Client: The target is a BrnT family toxin from Alphaproteobacteria: MIFEWDANKAQINLEKHGVSFELATLIFEDIDRITVKDTRHDYGEERNIILGQVVGRVLVVVTTERDTTQTIRIISARKANKREGRRYDDR

The starting nanobody, numbered sequentially, is: QVQLQESGGGLVQPGGSLRLSCAASGDISRFVIMGWYRQSPGKQRELVATIGKKGIIAHVYSVKGRFTISRENAKNAWYLQMNSLKPEDTGVYYCHAISFGAGFSWGQGTQVTVSS

The two are predicted to dock like this:
């Protein structure tokens, strides 16, 4: 898989949420991950909201995919809240 | 605490190849991510490639088809094979690992210089 991200956003996300974008890439090792397409998408870019388990924790990872390079861009990553955690558990 | 040590850096001409090695002082089965970062002068440290505990491989687009990450559990090591090197690949390369509990381990860095 090919990943990219803005390095400044990755650092801000780590400071704010305690989740590194490197760790967020492991959400794709969860075969039971839930992916929801973001219906608020802009032109030429599709956002995915991914709920999945990483190292015993349920995370929410927001990504987009660039059609031209087949690259997954990580936009944000955080721990799931209680409601999101129950949604993952009920999958 | 596991120590990480890089080797294999050096000076190489454009189009050349290098193989970086990261040796861990302990069992790498505790790591959930093993990887390589690089830092060019005046820039932030950036991802190059990672390999997950279950074998998922991630890399940045700029190294697609040129760099290959691998690991060797029996030797407590992982590697970065760098082919078709370009001057923009010049920088300090760091091995990196994430353990359970999101603890981070970094090597000390090895210089890679791609210059004619």
């Amino acid at each position: 898989m090919i990943f990219e991200w803005d390095a400044n956003k990755a650092q801000i996300n780590l400071e704010k949420h305690g989740v590194s974008f490197e760790l967020a890439t492991l959400i794709f090792e969860d075969i039971d991950r839930i992916t929801v397409k973001d219906t608020r998408h802009d032109y030429g870019e599709e956002r995915n909201i991914i709920l999945g388990q990483v190292v015993g924790r349920v995370l929410v990872v927001v990504t987009t995919e660039r059609d031209t390079t087949q690259t997954i861009r990580i936009i944000s990553a955080r721990k799931a809240n209680k409601r999101e955690g129950r949604r993952y558990d009920d999958r | 605490q596991v120590q990480l040590q890089e080797s294999g850096g050096g000076l190489v001409q454009p189009g050349g190849s290098l193989r970086l090695s990261c040796a861990a002082s302990g069992d790498i089965s505790r790591f959930v991510i093993m990887g390589w970062y690089r830092q060019s002068p005046g820039k932030q440290r950036e991802l190059v490639a990672t390999i997950g505990k279950k074998g998922i491989i991630a890399h940045v687009y700029s190294v697609k088809g040129r760099f290959t990450i691998s690991r060797e559990n029996a030797k407590n090591a992982w590697y970065l094979q760098m082919n078709s090197l370009k001057p923009e690949d010049t920088g300090v390369y760091y091995c990196h690992a994430i353990s359970f509990g999101a603890g981070f381990s970094w090597g000390q860095g090895t210089q890679v210089t791609v210059s004619s």

Consultant: All the structures and binding effects here are predictions from scoring modelled interfaces, not measurements.

Client: What does A102->V do in the binder's CDR3?

Consultant: A102 has no stable contact with the target. With valine the design ranks lower, and the complex cannot be modelled reliably. The contacts do not explain why, and the starting sequence remains the working design.

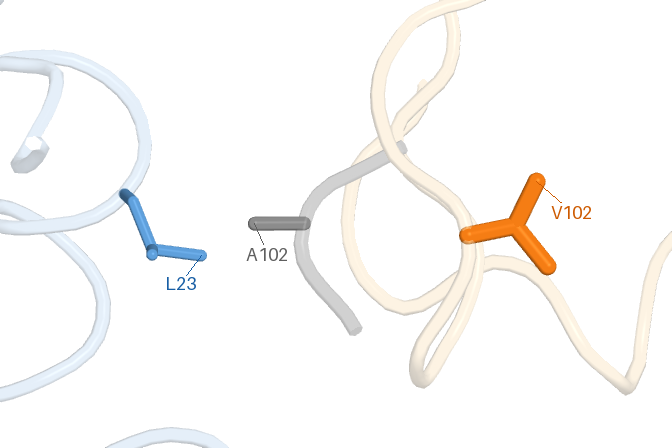
A102->V on the earlier pose near target L23, with the old side chain gray, the new one orange and the target blue. Here and below, any dashes link polar atoms that lie close in one sampled model; the text follows the consensus of the predictions, so the two can differ.

Client: What about A58->W, in CDR2?

Consultant: A58 rests against the target's F3, on a strand. The trial brings a large predicted loss, with no dependable binding position. The space beside F3 is probably too tight for tryptophan's double ring.

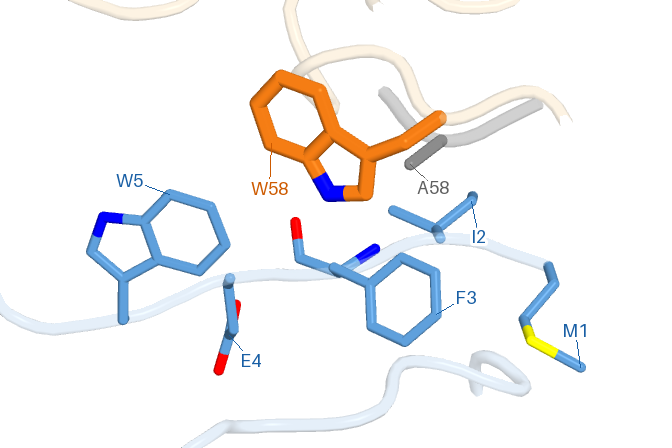
A58->W beside target M1, I2, F3, E4 and W5.

Client: And G52->H with H59->W, also in CDR2?

Consultant: G52 grazes the target's L26 and E29, while H59 lies against target I2 and forms a backbone-to-backbone hydrogen bond with F3. The pair ranks far lower, and its placement is uncertain. Both mutations add bulk, so either could be crowding the interface.

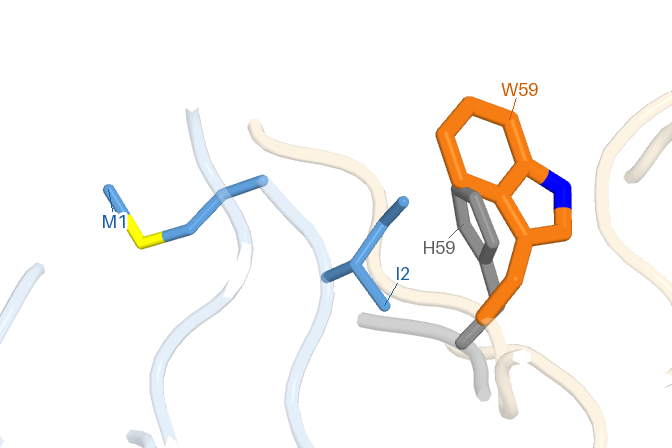
H59->W with target M1 and I2.

Client: How does I33->T fare in CDR1?

Consultant: I33 contacts E22 and L26 on a target helix. The predicted effect is negative, and no trustworthy arrangement emerges. Threonine keeps the branching but is smaller and polar, so it likely covers this patch less well.

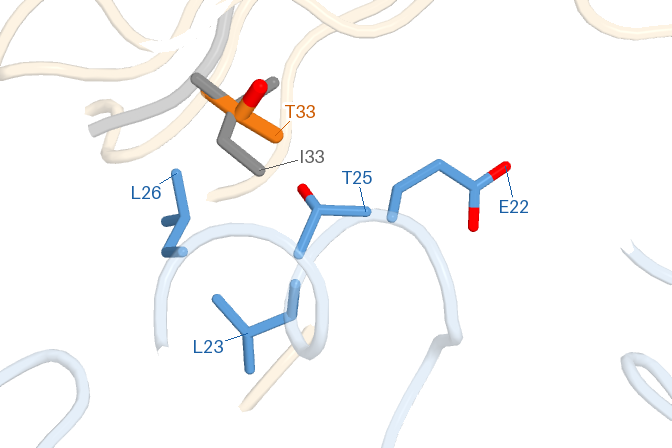
I33->T beside target E22, L23, T25 and L26.

Client: What if I33->Y is paired with A58->M?

Consultant: I33 meets the target's E22 and L26, and A58 meets its F3. This variant is predicted to bind much worse and has no reliable fit. Either larger side chain might be hard to accommodate.

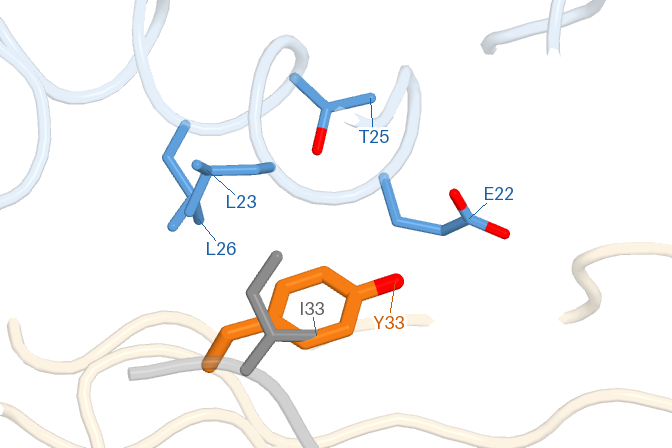
I33->Y beside target E22, L23, T25 and L26.

Client: What comes of G55->L with I98->R?

Consultant: G55 in CDR2 brushes the target's E29, and I98 in CDR3 brushes its S20, E22 and L23. The result is a large predicted loss, with the complex left poorly defined. Leucine may restrict a turn that needs glycine, or arginine may be too long and polar beside L23.

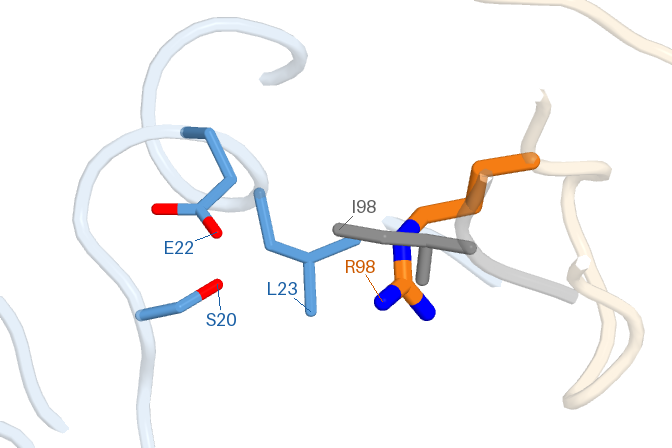
I98->R with target S20, E22 and L23.

Client: And A58->F with F104->Y?

Consultant: A58 sits by target F3, and F104 in CDR3 by target S20. The design ranks far lower and cannot be placed with confidence. Crowding at 58 would agree with the tryptophan trial, though the added hydroxyl at 104 could also matter. The working design is still the starting one.

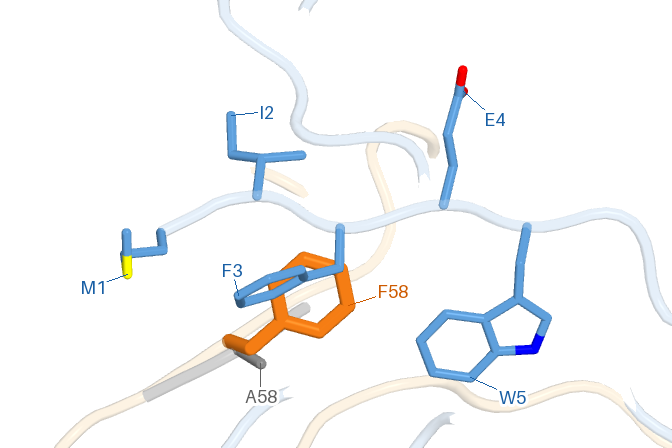
A58->F on the earlier pose, beside target M1, I2, F3, E4 and W5.

Client: What does I56->M do in CDR2?

Consultant: I56 touches the target's M1, F28 and E29, with a backbone hydrogen bond to E29. Methionine gives a predicted gain and enters the working design. It trades M1 for target T25 and L26 while keeping the rest, and binder I33 now reaches target L23. A flexible, unbranched side chain probably follows the helix surface more closely.

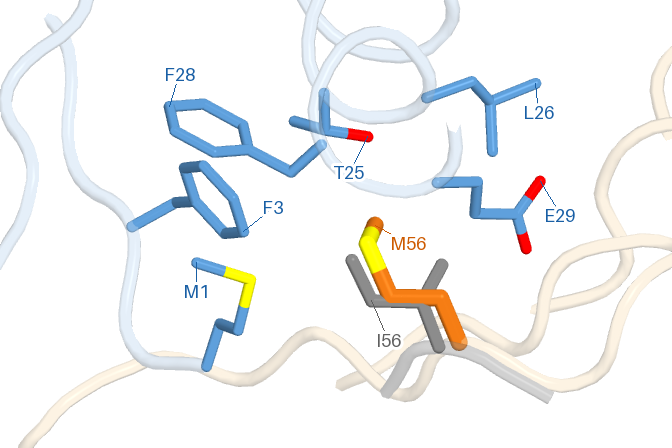
I56->M among target M1, F3, T25, L26, F28 and E29.

Client: How about V32->R with H59->I?

Consultant: V32 in CDR1 leans on the target's V55. H59 contacts target I2 and now shares backbone hydrogen bonds with M1 and F3. The pair is predicted to bind worse, so it is dropped.

The binder shifts: R32 meets target L26 and forms a salt bridge with E29, and I59 pairs with the backbone of F3 and W5. Binder Q44 gains a hydrogen bond to target Q11, and binder L47 and T50 reach target E22. However, binder I33, K54 and M56 lose target L23, E29 and L26, respectively. The new contacts apparently do not repay the disturbed fit.

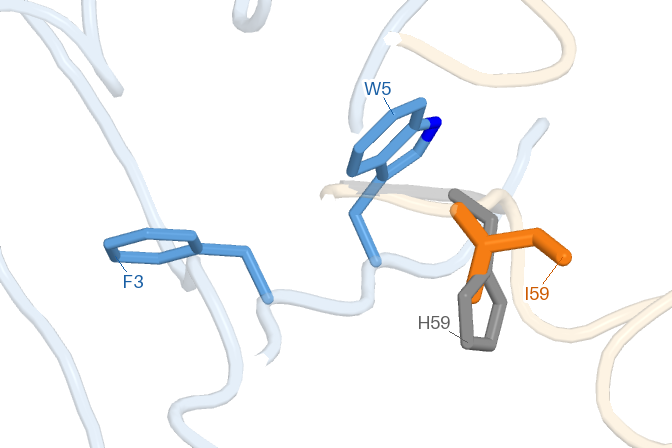
H59->I with target F3 and W5, the old binder laid onto the new pose.

Client: What happens with G52->S and A58->V?

Consultant: G52 only skims the target's L26 and E29, and A58 touches its F3. The variant ranks higher and becomes the working design. S52 forms a hydrogen bond to E29, although binder M56 loses its own, and V58 reaches target T25 as well as F3. Small additions seem to suit these tight spaces, but their separate contributions are unknown.

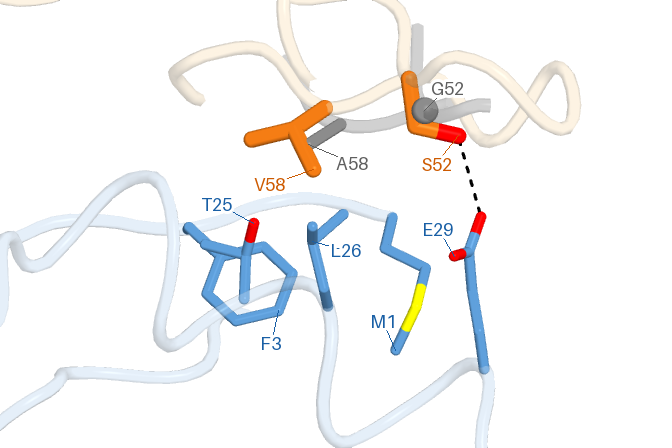
A58->V and G52->S with target M1, F3, T25, L26 and E29.

Client: What about S52->Q?

Consultant: S52 supplies that hydrogen bond to target E29. The predicted effect is strongly negative, with no convincing model of the complex. Glutamine can also donate hydrogen bonds, so its length is the likely problem. Serine stays.

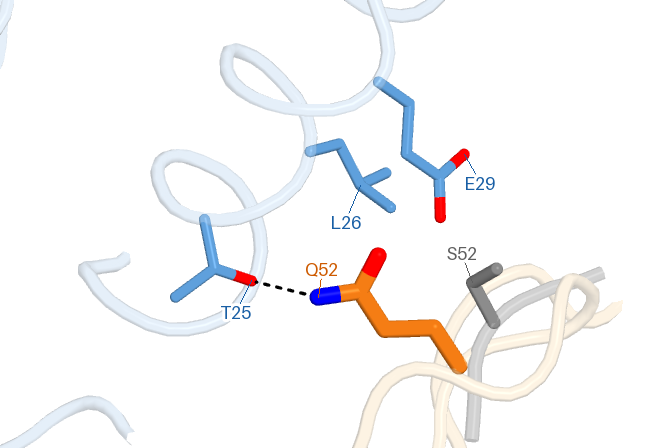
S52->Q beside target T25, L26 and E29.

Client: And F100->L with F104->Q, in CDR3?

Consultant: F100 lies against the target's V55, and F104 now against its L14 and S20. The ranking is about the same, and neither mutation is kept. L100 only brushes V55, and Q104 makes no lasting contact. Binder V32 also loses V55, while binder M56 picks up target M1. The two rings appear to contribute little overall.

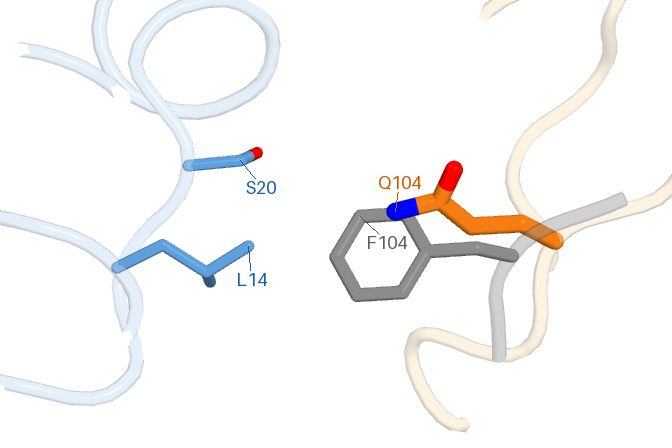
F104->Q with target L14 and S20.

Client: What does H96->Y do, at the base of CDR3?

Consultant: H96 forms a hydrogen bond to the target's E22. Predicted binding is essentially unchanged, so histidine stays. Tyrosine rests against E22 without that bond, which suggests the bond is dispensable or the ring contact makes up for it.

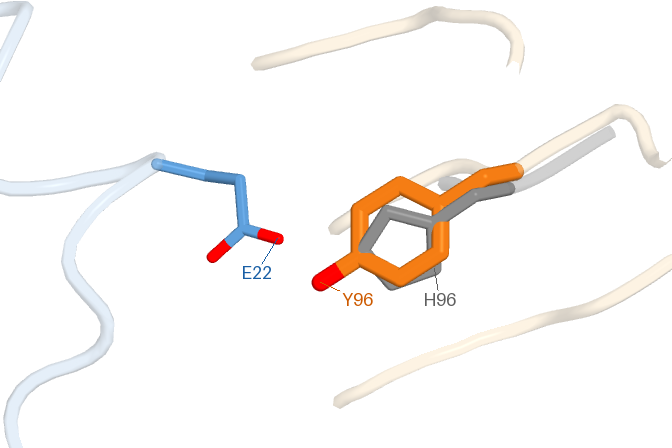
H96->Y beside target E22.

Client: How do K54->R and S99->D fare together?

Consultant: K54 in CDR2 touches the target's E29, and S99 in CDR3 has no consistent target contact. The pair is predicted to bind better, and both join the working design. R54 still touches E29, and D99 stays clear of the target. Arginine's broad charged group may suit the acidic neighbor, but no salt bridge appears, and the contacts do not reveal which mutation helps.

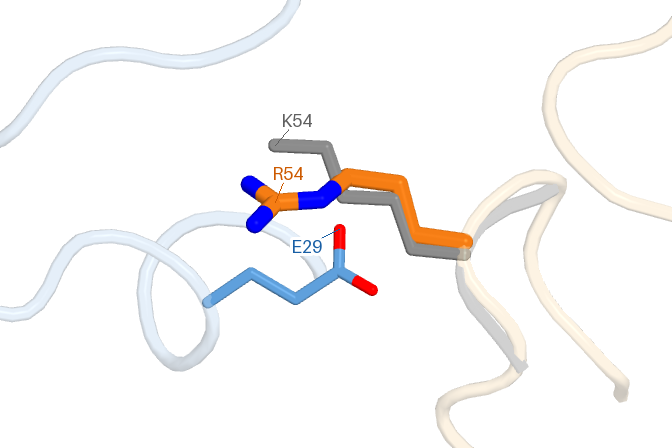
K54->R beside target E29.

Client: What about I33->L with G101->S?

Consultant: I33 spans the target's E22, L23 and L26, whereas G101 in CDR3 has no regular contact. The predicted effect is neutral, and the working design stands. L33 retains only E22, and S101 adds no steady contact. Binder Y37 loses its side-by-side contact with E22, binder V58 loses target T25, and binder M56 gains target M1. Leucine may be tolerated because it preserves isoleucine's size and hydrophobicity.

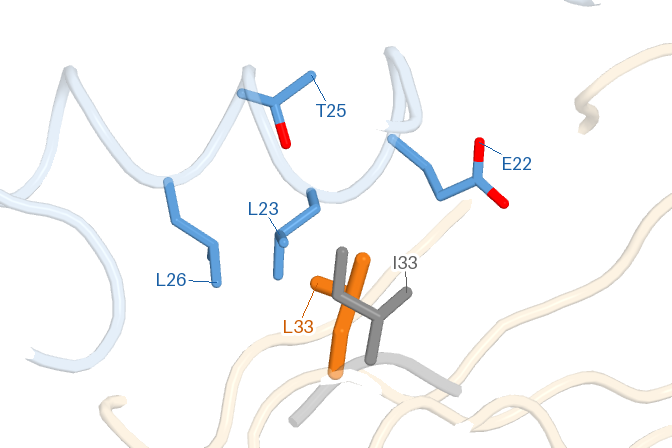
I33->L beside target E22, L23, T25 and L26.

Client: And S52->Y with R54->K?

Consultant: Both binder residues engage target E29, S52 through its hydrogen bond and R54 by lying against it. This trial ranks far lower and yields no reliable binding geometry. Lysine was present in earlier well-defined complexes, so tyrosine's bulk is the likelier cause. Neither mutation is kept.

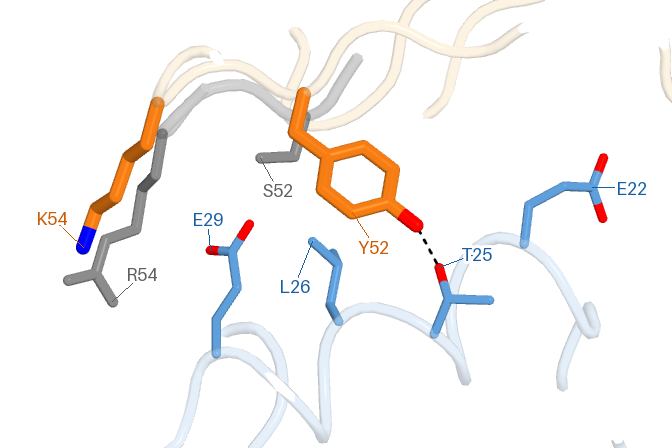
S52->Y and R54->K with target E22, T25, L26 and E29.

Client: Which design is best overall?

Consultant: The one carrying G52->S, K54->R, I56->M, A58->V and S99->D. It ranks far higher than the start, with moderate confidence in its predicted interface. Its sequence is: QVQLQESGGGLVQPGGSLRLSCAASGDISRFVIMGWYRQSPGKQRELVATISKRGMIVHVYSVKGRFTISRENAKNAWYLQMNSLKPEDTGVYYCHAIDFGAGFSWGQGTQVTVSS

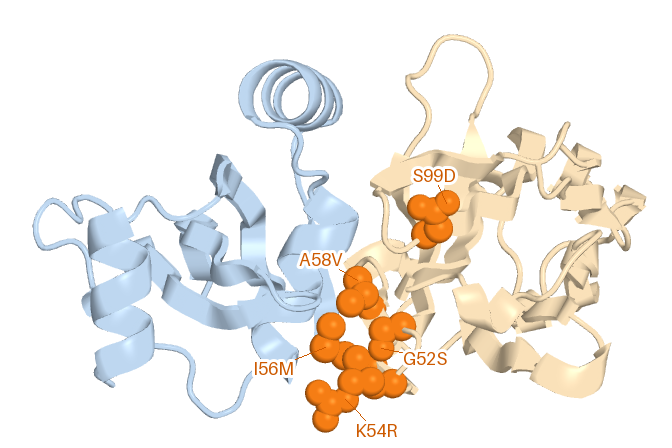
The final complex, with the target pale blue, the binder pale orange and the changed side chains as orange spheres.

Client: So what does this target want from a binder?

Consultant: The predictions favor a close fit of CDR2 against the target's first strand and the helical surface from E22 to E29. Binder I57 and H59 pair with the backbone of target M1 and F3. Around that pairing, the favored binder side chains are flexible and hydrophobic at 56, small and hydrophobic at 58, and small and polar at 52, facing target E29. Position 33 favors isoleucine or leucine over the helix. R54 and D99 are supported only as a pair.

The binder's framework also takes part, though it goes untested: Y37 meets target E22, Q44 meets N8, L47 meets W5, and Y61 and K64 meet I2. The binder's rings at 100 and 104 seem replaceable, as does its histidine at 96.

The predictions argue against long or bulky side chains at binder 52 and 58, threonine at 33, valine at 102, and a new salt bridge that comes with a shift in the existing fit.